# Mutations in a minibinder against COX assembly mitochondrial protein

The target is COX assembly mitochondrial protein from Coccoidea.

Target sequence: MSENSNEKPKKSRYGPHGVGNPDDLSLRKMELNILIPQYRREIVKNEKCPKEIDEYQNCVLEHGLFKASISCRSEKVALHNCLEFWNDDEELFLRAKKRYLEERSEYRRTGVSKDNREIVEQYLEDKKKEQEQNNQLS

Starting binder: SLNEEEAKALVRAAKRLIDEGDDKGAKALIRFILKLMKKDPEFRFHVADIVDDDDKVFKFFVIADEEVDRAEVLGESLQ

A model of the two together, with the target as the first chain:
Amino acid sequence: MSENSNEKPKKSRYGPHGVGNPDDLSLRKMELNILIPQYRREIVKNEKCPKEIDEYQNCVLEHGLFKASISCRSEKVALHNCLEFWNDDEELFLRAKKRYLEERSEYRRTGVSKDNREIVEQYLEDKKKEQEQNNQLS
Amino acid sequence: SLNEEEAKALVRAAKRLIDEGDDKGAKALIRFILKLMKKDPEFRFHVADIVDDDDKVFKFFVIADEEVDRAEVLGESLQ
């Protein structure tokens, strides 16, 4: 009931670009149950099961999608088992959570999405290398 | 980038399909929304805010997300 109402609203509550507080660590239901698990699945595909993915995909390419259900069954089972083993891993969940929150914080802080930021960072790095190369010649 | 009003319109359309019992249509639209969310962080956060308020819609998003991931990994068509 009696709240601190004598302070003006803090701009940090809405963040510097009006898209949220970069320092907020709280998670919404959709972030916890959909977005972070998406990040975990990418870690699994890239780090834990890349061999099984490659073997299944190569088998499908060899036999065609129509026949793959029969001809690639062992590869499909191996891939499924690998994904199943890692899908509930707590350490990978915490890594996925950290990665998601870092990306959200950076977006809230800069107003620039990860995809756009990577393009901008690559451009600036390329310009820096060109400048350093020119300076070494002088 | 899709704004908040566009996110509301898409989620409301999905909710209308769910309420009408058109589960196949609802999941198809939600799969489209999920694909947009992967490319567009502003849209992603708008959708997360909107869906958080509706448990029925949220459950459809969970199901559709699992189906999209499986189809992408296994090369299977979505139903």
């Amino acid at each position: 009931m009696s709240e601190n109402s004598n302070e003006k609203p803090k701009k940090s509550r809405y963040g510097p670009h009006g898209v949220g507080n970069p320092d907020d660590l709280s998670l919404r239901k959709m972030e916890l149950n959909i977005l972070i698990p998406q990040y975990r699945r990418e870690i699994v595909k890239n780090e834990k099961c890349p061999k099984e993915i490659d073997e299944y995909q190569n088998c499908v390419l060899e036999h065609g999608l129509f026949k793959a259900s029969i001809s690639c069954r062992s590869e499909k089972v191996a891939l499924h088992n690998c994904l199943e083993f890692w899908n509930d891993d707590e350490e990978l969940f915490l890594r996925a959570k950290k990665r998601y929150l870092e990306e959200r914080s950076e977006y809230r802080r800069t107003g620039v999405s990860k995809d756009n930021r990577e393009i901008v960072e690559q451009y600036l790095e390329d310009k820096k290398k060109e400048q350093e190369q020119n300076n070494q010649l002088s | 980038s899709l704004n908040e009003e566009e996110a509301k319109a898409l989620v409301r359309a999905a909710k209308r399909l769910i309420d009408e019992g058109d589960d196949k249509g609802a999941k198809a639209l939600i799969r489209f929304i999920l694909k947009l969310m992967k490319k567009d962080p502003e849209f992603r956060f708008h959708v997360a805010d909107i869906v958080d308020d509706d448990d029925k819609v949220f459950k459809f998003f969970v199901i559709a997300d699992e189906e999209v991931d499986r189809a992408e990994v296994l090369g299977e068509s979505l139903q």

All structures and effects here are predicted rather than measured, and real binding may differ.

## K38L/P41K

The binder mutations K38L/P41K are expected to reduce affinity relative to the starting design. Position 38, in helix 2, only grazes target Q38 with either side chain, and position 41, in helix 3, remains peripheral. Elsewhere, packing on target M30, Q38 and L79 is partly lost, for reasons the local contacts leave unclear.

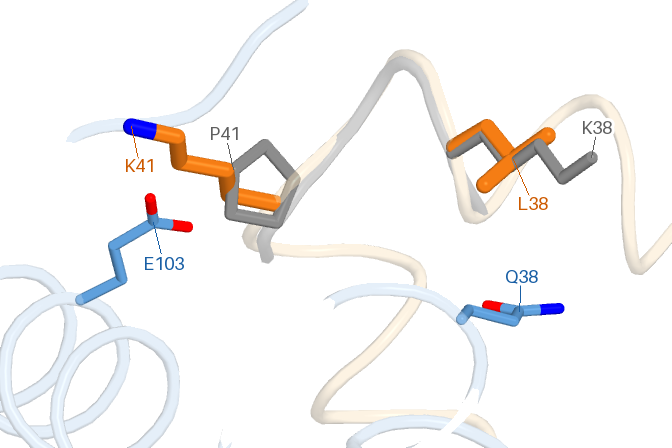
K38L/P41K near target Q38 and E103, with the old binder overlaid on the new pose (old side chains gray, new ones orange, target residues blue). The close-ups each come from a single predicted structure, whose polar contacts are dashed; the text goes by what most predictions agree on, which may be fewer bonds.

## M37K/G75Y

M37K/G75Y is predicted to bind far more weakly, with no reliable placement on the target. Binder M37, in helix 2, normally rests against target M30, where a charge is probably unwelcome. Replacing the loop glycine near target L65 with bulky tyrosine may also contribute.

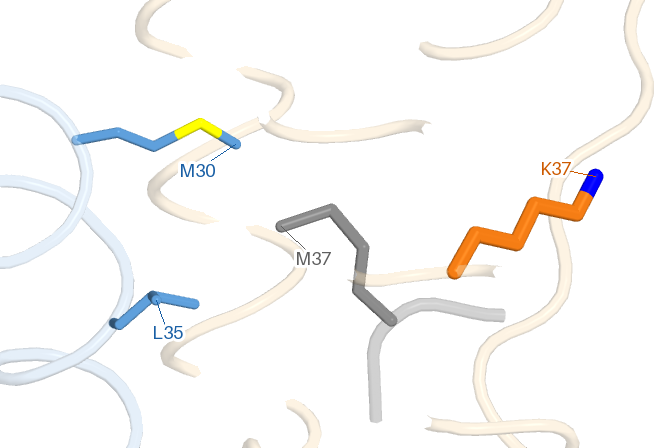
M37K overlaid on the earlier pose, with target M30 and L35.

## L34Q/R44D

L34Q/R44D is predicted to impair binding. Binder L34 brushes target I34 and Q38, and binder R44 lies against target L35. Neither replacement keeps a steady contact, and the binder shifts. Aspartate lacks arginine's long aliphatic stem, which may be what suits that leucine.

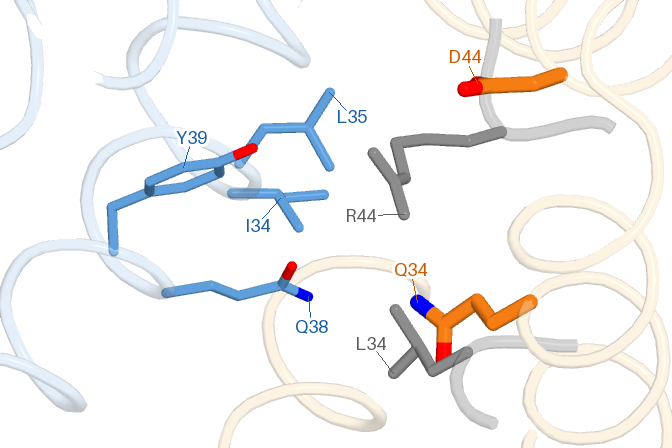
L34Q/R44D with target I34, L35, Q38 and Y39.

## F61S/D69V

A large drop in affinity is expected from F61S/D69V, which leaves the binding mode uncertain. Helix 4 gives up both the ring that meets target M30 and the carboxylate that pairs with target R41 and K45. Either loss could be responsible.

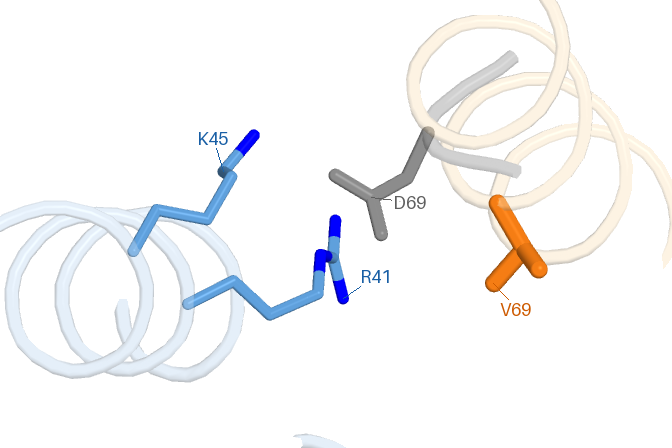
D69V overlaid on the earlier pose, with target R41 and K45.

## F58D/D69L

The F58D/D69L design is predicted to bind much more weakly and yields no trustworthy complex. Binder F58 ordinarily nestles among target K29, M30, N33 and I34, packing that a small, charged aspartate is unlikely to replace. Leucine at 69 also cannot form the original salt bridges.

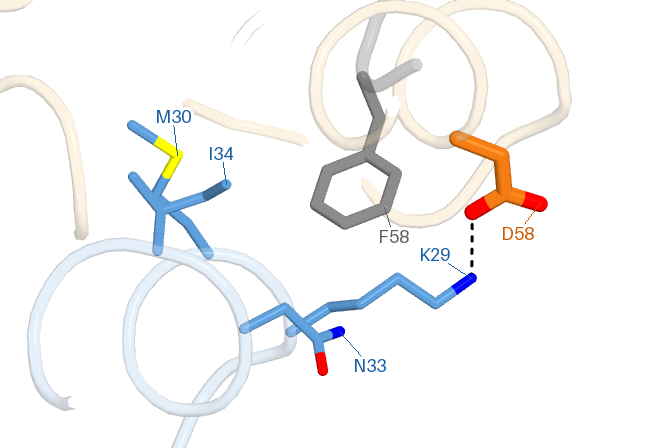
F58D with target K29, M30, N33 and I34.

## V62K

V62K is expected to enhance affinity, and it replaces the starting sequence as the working design. This helix 4 position lies against target I34 before and after, so lysine's methylene chain apparently substitutes for valine. Binder L74 also gains packing on target L79, though the contacts only partly explain the benefit.

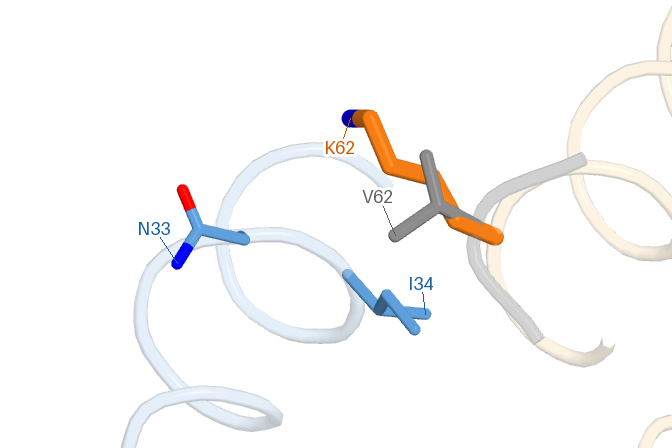
V62K with target N33 and I34.

## L34W/P41D

Adding L34W/P41D to the working design is predicted to impair binding. Tryptophan makes fuller contact with target I34 and Q38, but position 41 trades packing on target S113 for a negative charge near target E103 and D115. Repulsion may outweigh the added packing.

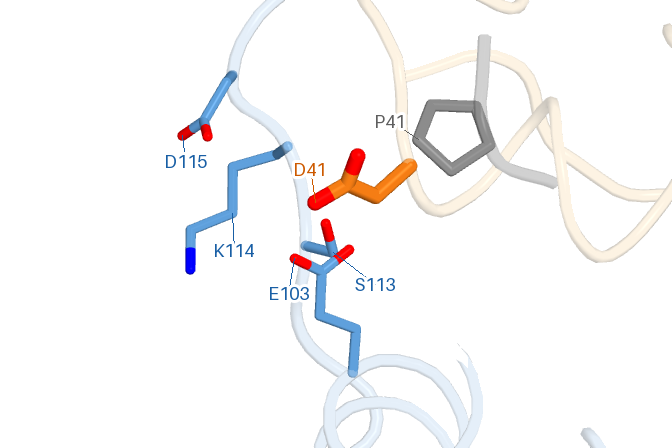
P41D with target E103, S113, K114 and D115.

## D40G/D65A

D40G/D65A is expected to reduce affinity sharply. Loop position 40 has no stable target contact either way. Binder D65, however, packs against target I34, hydrogen-bonds to Q38 and forms a salt bridge with R41, whereas alanine hardly reaches this surface. The binder shifts and its D69 loses target K45, making D65A the likelier cause.

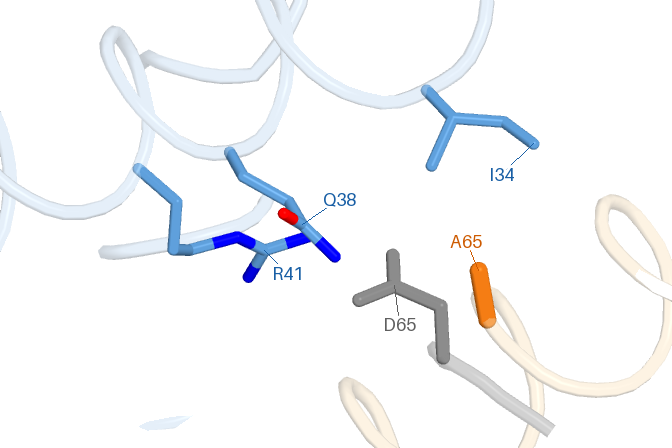
D65A with target I34, Q38 and R41.

## D52H/G75S

With D52H/G75S, the design is predicted to bind far more weakly. Binder D52, in helix 3, hydrogen-bonds to the backbone of target K29 and M30, as aspartate often does at the start of a helix. Histidine keeps only the packing on target R28, and the binder moves. The lost bonds probably matter, although G75S also removes a faint contact with target Y56.

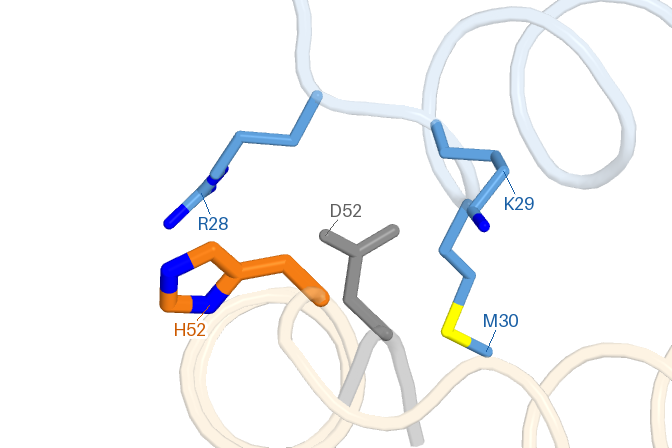
D52H with target R28, K29 and M30.

## P41E/R44N

Reduced affinity is expected for P41E/R44N. In a shifted pose, position 41 meets target Y107 instead of S113. Asparagine at 44 only skims target L35 and lacks arginine's hydrogen bond to target Y39 and salt bridge to E103, so it may be too short.

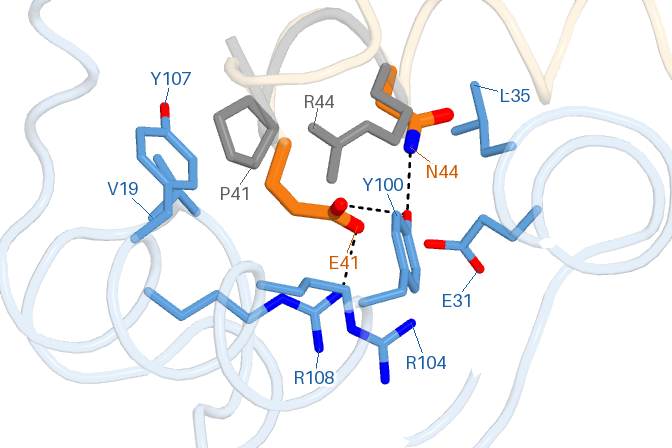
P41E/R44N with target L35, Y100, R104 and Y107, the old binder overlaid on the new pose.

## P41M/R44Q

P41M/R44Q leaves predicted binding essentially unchanged and is not kept. Methionine at 41 spreads across target R104, Y107 and S113. Glutamine at 44 stays against target L35 and exchanges arginine's polar partners for a hydrogen bond to target Y100. Gains and losses may cancel.

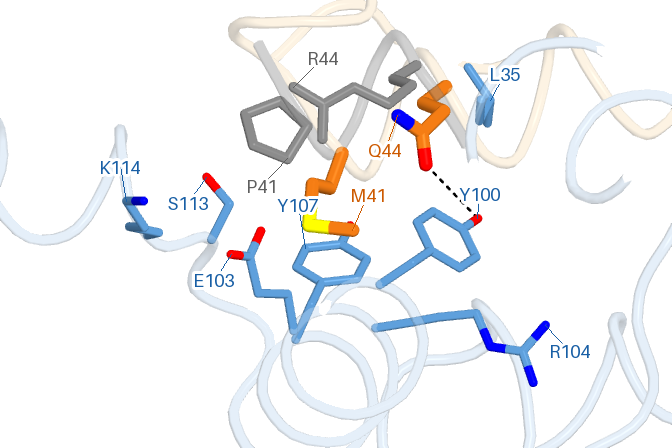
P41M/R44Q with target L35, Y100, R104, Y107 and S113.

## P41E/R44M

P41E/R44M is predicted to improve binding and joins V62K in the working design. Glutamate lies against target Y107 and S113, while methionine retains target L35 without arginine's polar bonds. This design differs from P41E/R44N only at 44, so methionine is favored over asparagine there, plausibly because a long nonpolar chain suits the leucine. The separate effect of P41E is unknown.

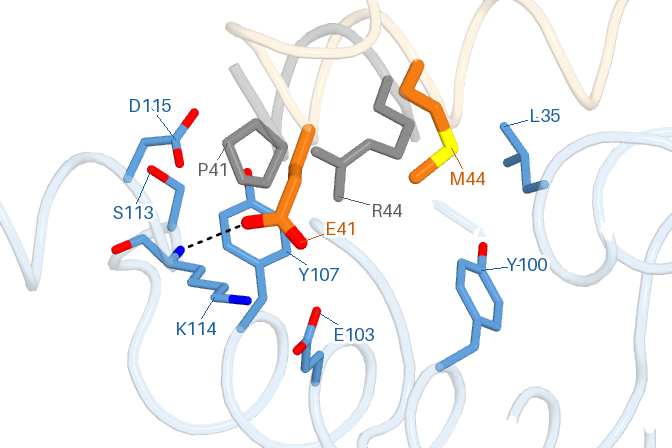
P41E/R44M with target L35, E103, Y107, S113 and K114.

## F45L/A48V

The design with F45L/A48V is predicted to bind more tightly, and both helix 3 mutations are carried forward. Leucine preserves phenylalanine's contacts with target R104 and Y107, so a ring seems unnecessary. Where alanine meets target M30, valine meets R28 and E31, perhaps fitting snugly against their aliphatic portions. Neither mutation can be credited alone.

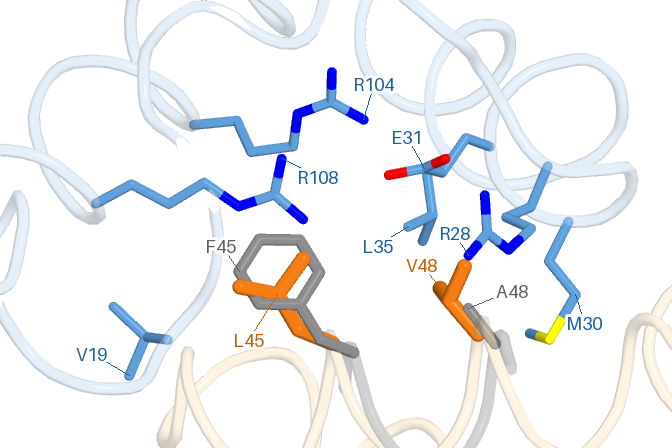
F45L/A48V with target R28, M30, E31 and R104.

## L45E/V48A

L45E/V48A is expected to reduce affinity. Glutamate forms salt bridges with target R28 and R108, but sits near target E31 and abandons the packing on R104 and Y107. Alanine returns to target M30, while binder E41 loses target S113 and K114. The new charge pairs apparently fail to repay these costs.

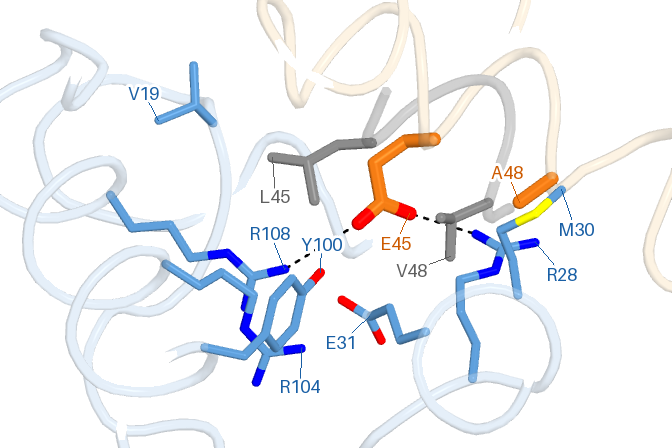
L45E/V48A with target R28, M30, E31, R104 and R108.

## D55E

D55E makes little difference to predicted affinity, so the working design keeps aspartate. Both acids pair with target K29 from helix 4, suggesting that this salt bridge tolerates either length.

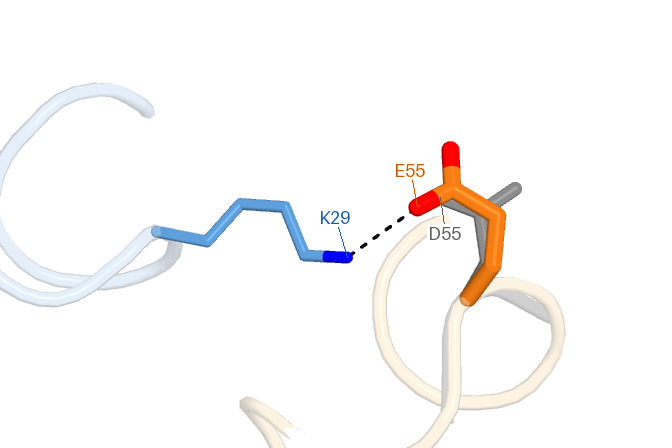
D55E with target K29.

## M37L

M37L is predicted to impair binding severely, leaving no dependable pose. Leucine is hydrophobic too, so the contact with target M30 may depend on methionine's reach and unbranched shape. That reading also fits M37K/G75Y, where the chain is long but charged.

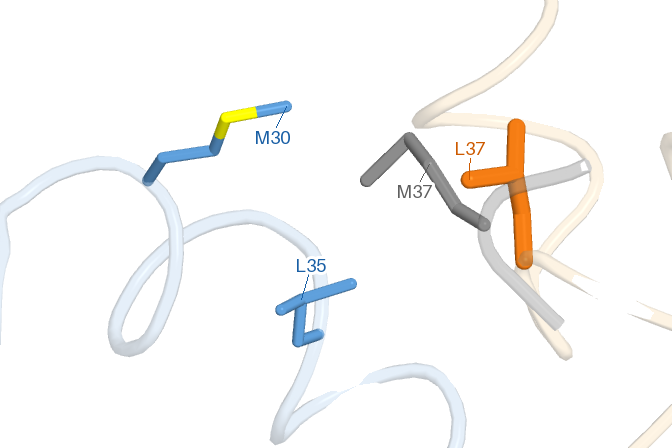
M37L with target M30 and L35.

## V48L

With V48L, the design is predicted to bind more weakly. Leucine keeps target E31 but leaves R28 for M30 and L35, and nearby binder L45 moves from target R104 to V19. The larger side chain may disturb its neighbor's fit.

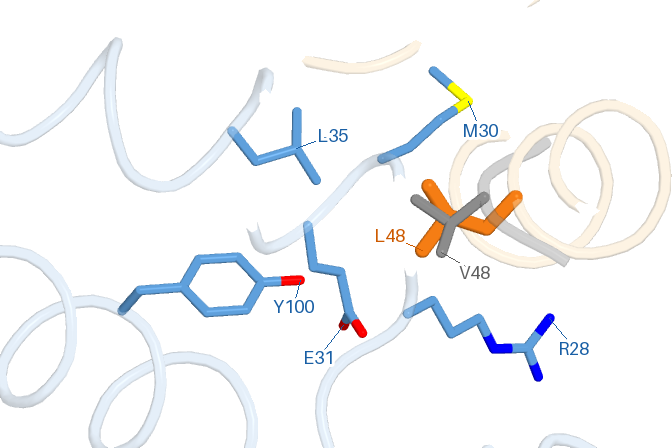
V48L with target R28, M30, E31 and L35.

## F61Y/V73Y

F61Y/V73Y is expected to reduce affinity. Tyrosine at 61 still meets target M30, while tyrosine at 73 keeps target K45 but loses L79. Binder L74 gains contacts with target K76 and H80, yet binder E76 loses its salt bridge to that lysine. Bulk at 73 is a plausible cause, though the added hydroxyl at 61 cannot be excluded.

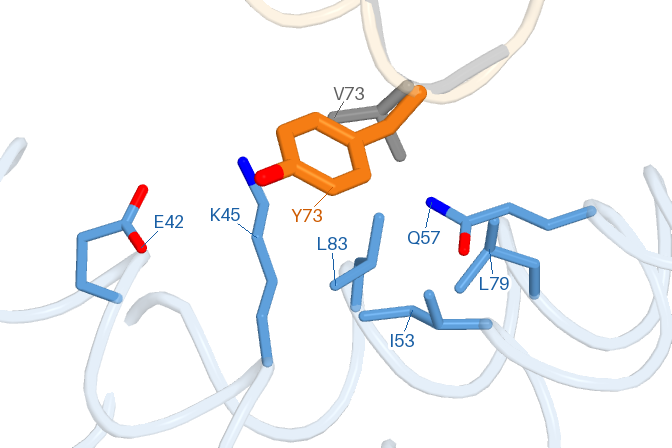
V73Y with target K45, L79 and L83.

## The resulting design: P41E/R44M/F45L/A48V/V62K

The best design overall combines P41E/R44M/F45L/A48V/V62K and is predicted to bind far more tightly than the starting binder, with a confidently modelled interface.

Final sequence: SLNEEEAKALVRAAKRLIDEGDDKGAKALIRFILKLMKKDEEFMLHVVDIVDDDDKVFKFFKIADEEVDRAEVLGESLQ

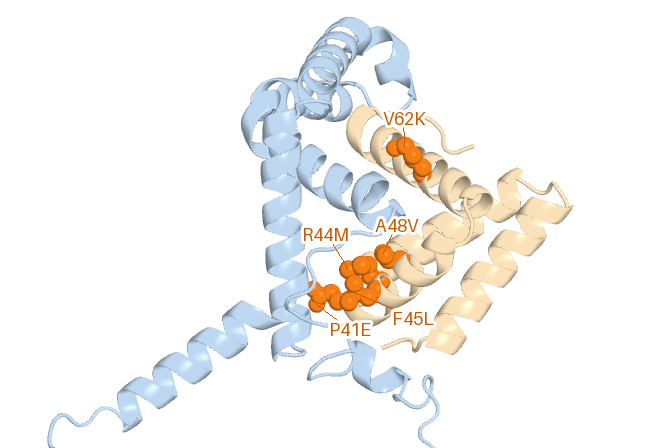
The final complex, with the target pale blue, the binder pale orange and the mutated side chains as orange spheres.

## What this target wants from a binder

The predictions favor a hydrophobic cluster around target M30, built from binder M37, V47, V51, F58 and F61, with methionine strongly preferred to leucine at 37. Acidic side chains flank it: binder D49 and D55 pair with target R28 and K29, and binder D52 bonds to the backbone there. Farther along, binder D65 and D69 engage target Q38, R41 and K45, and binder E76 pairs with target K76.

On helix 3, the favored combination is glutamate at 41 against target Y107 and S113, methionine at 44 against L35, leucine at 45 against R104 and Y107, and compact valine at 48 against R28 and E31. On helix 4, lysine at 62 suits target I34 and reaches the N33 backbone in the final model.

Predicted affinity falls with leucine at 37 or 48. Paired mutations, whose individual effects are less certain, also argue against removing the acids at 52, 65 and 69 or the rings at 58 and 61, and against short polar residues at 44, a charge at 37, an acid at 45 or bulk at 73.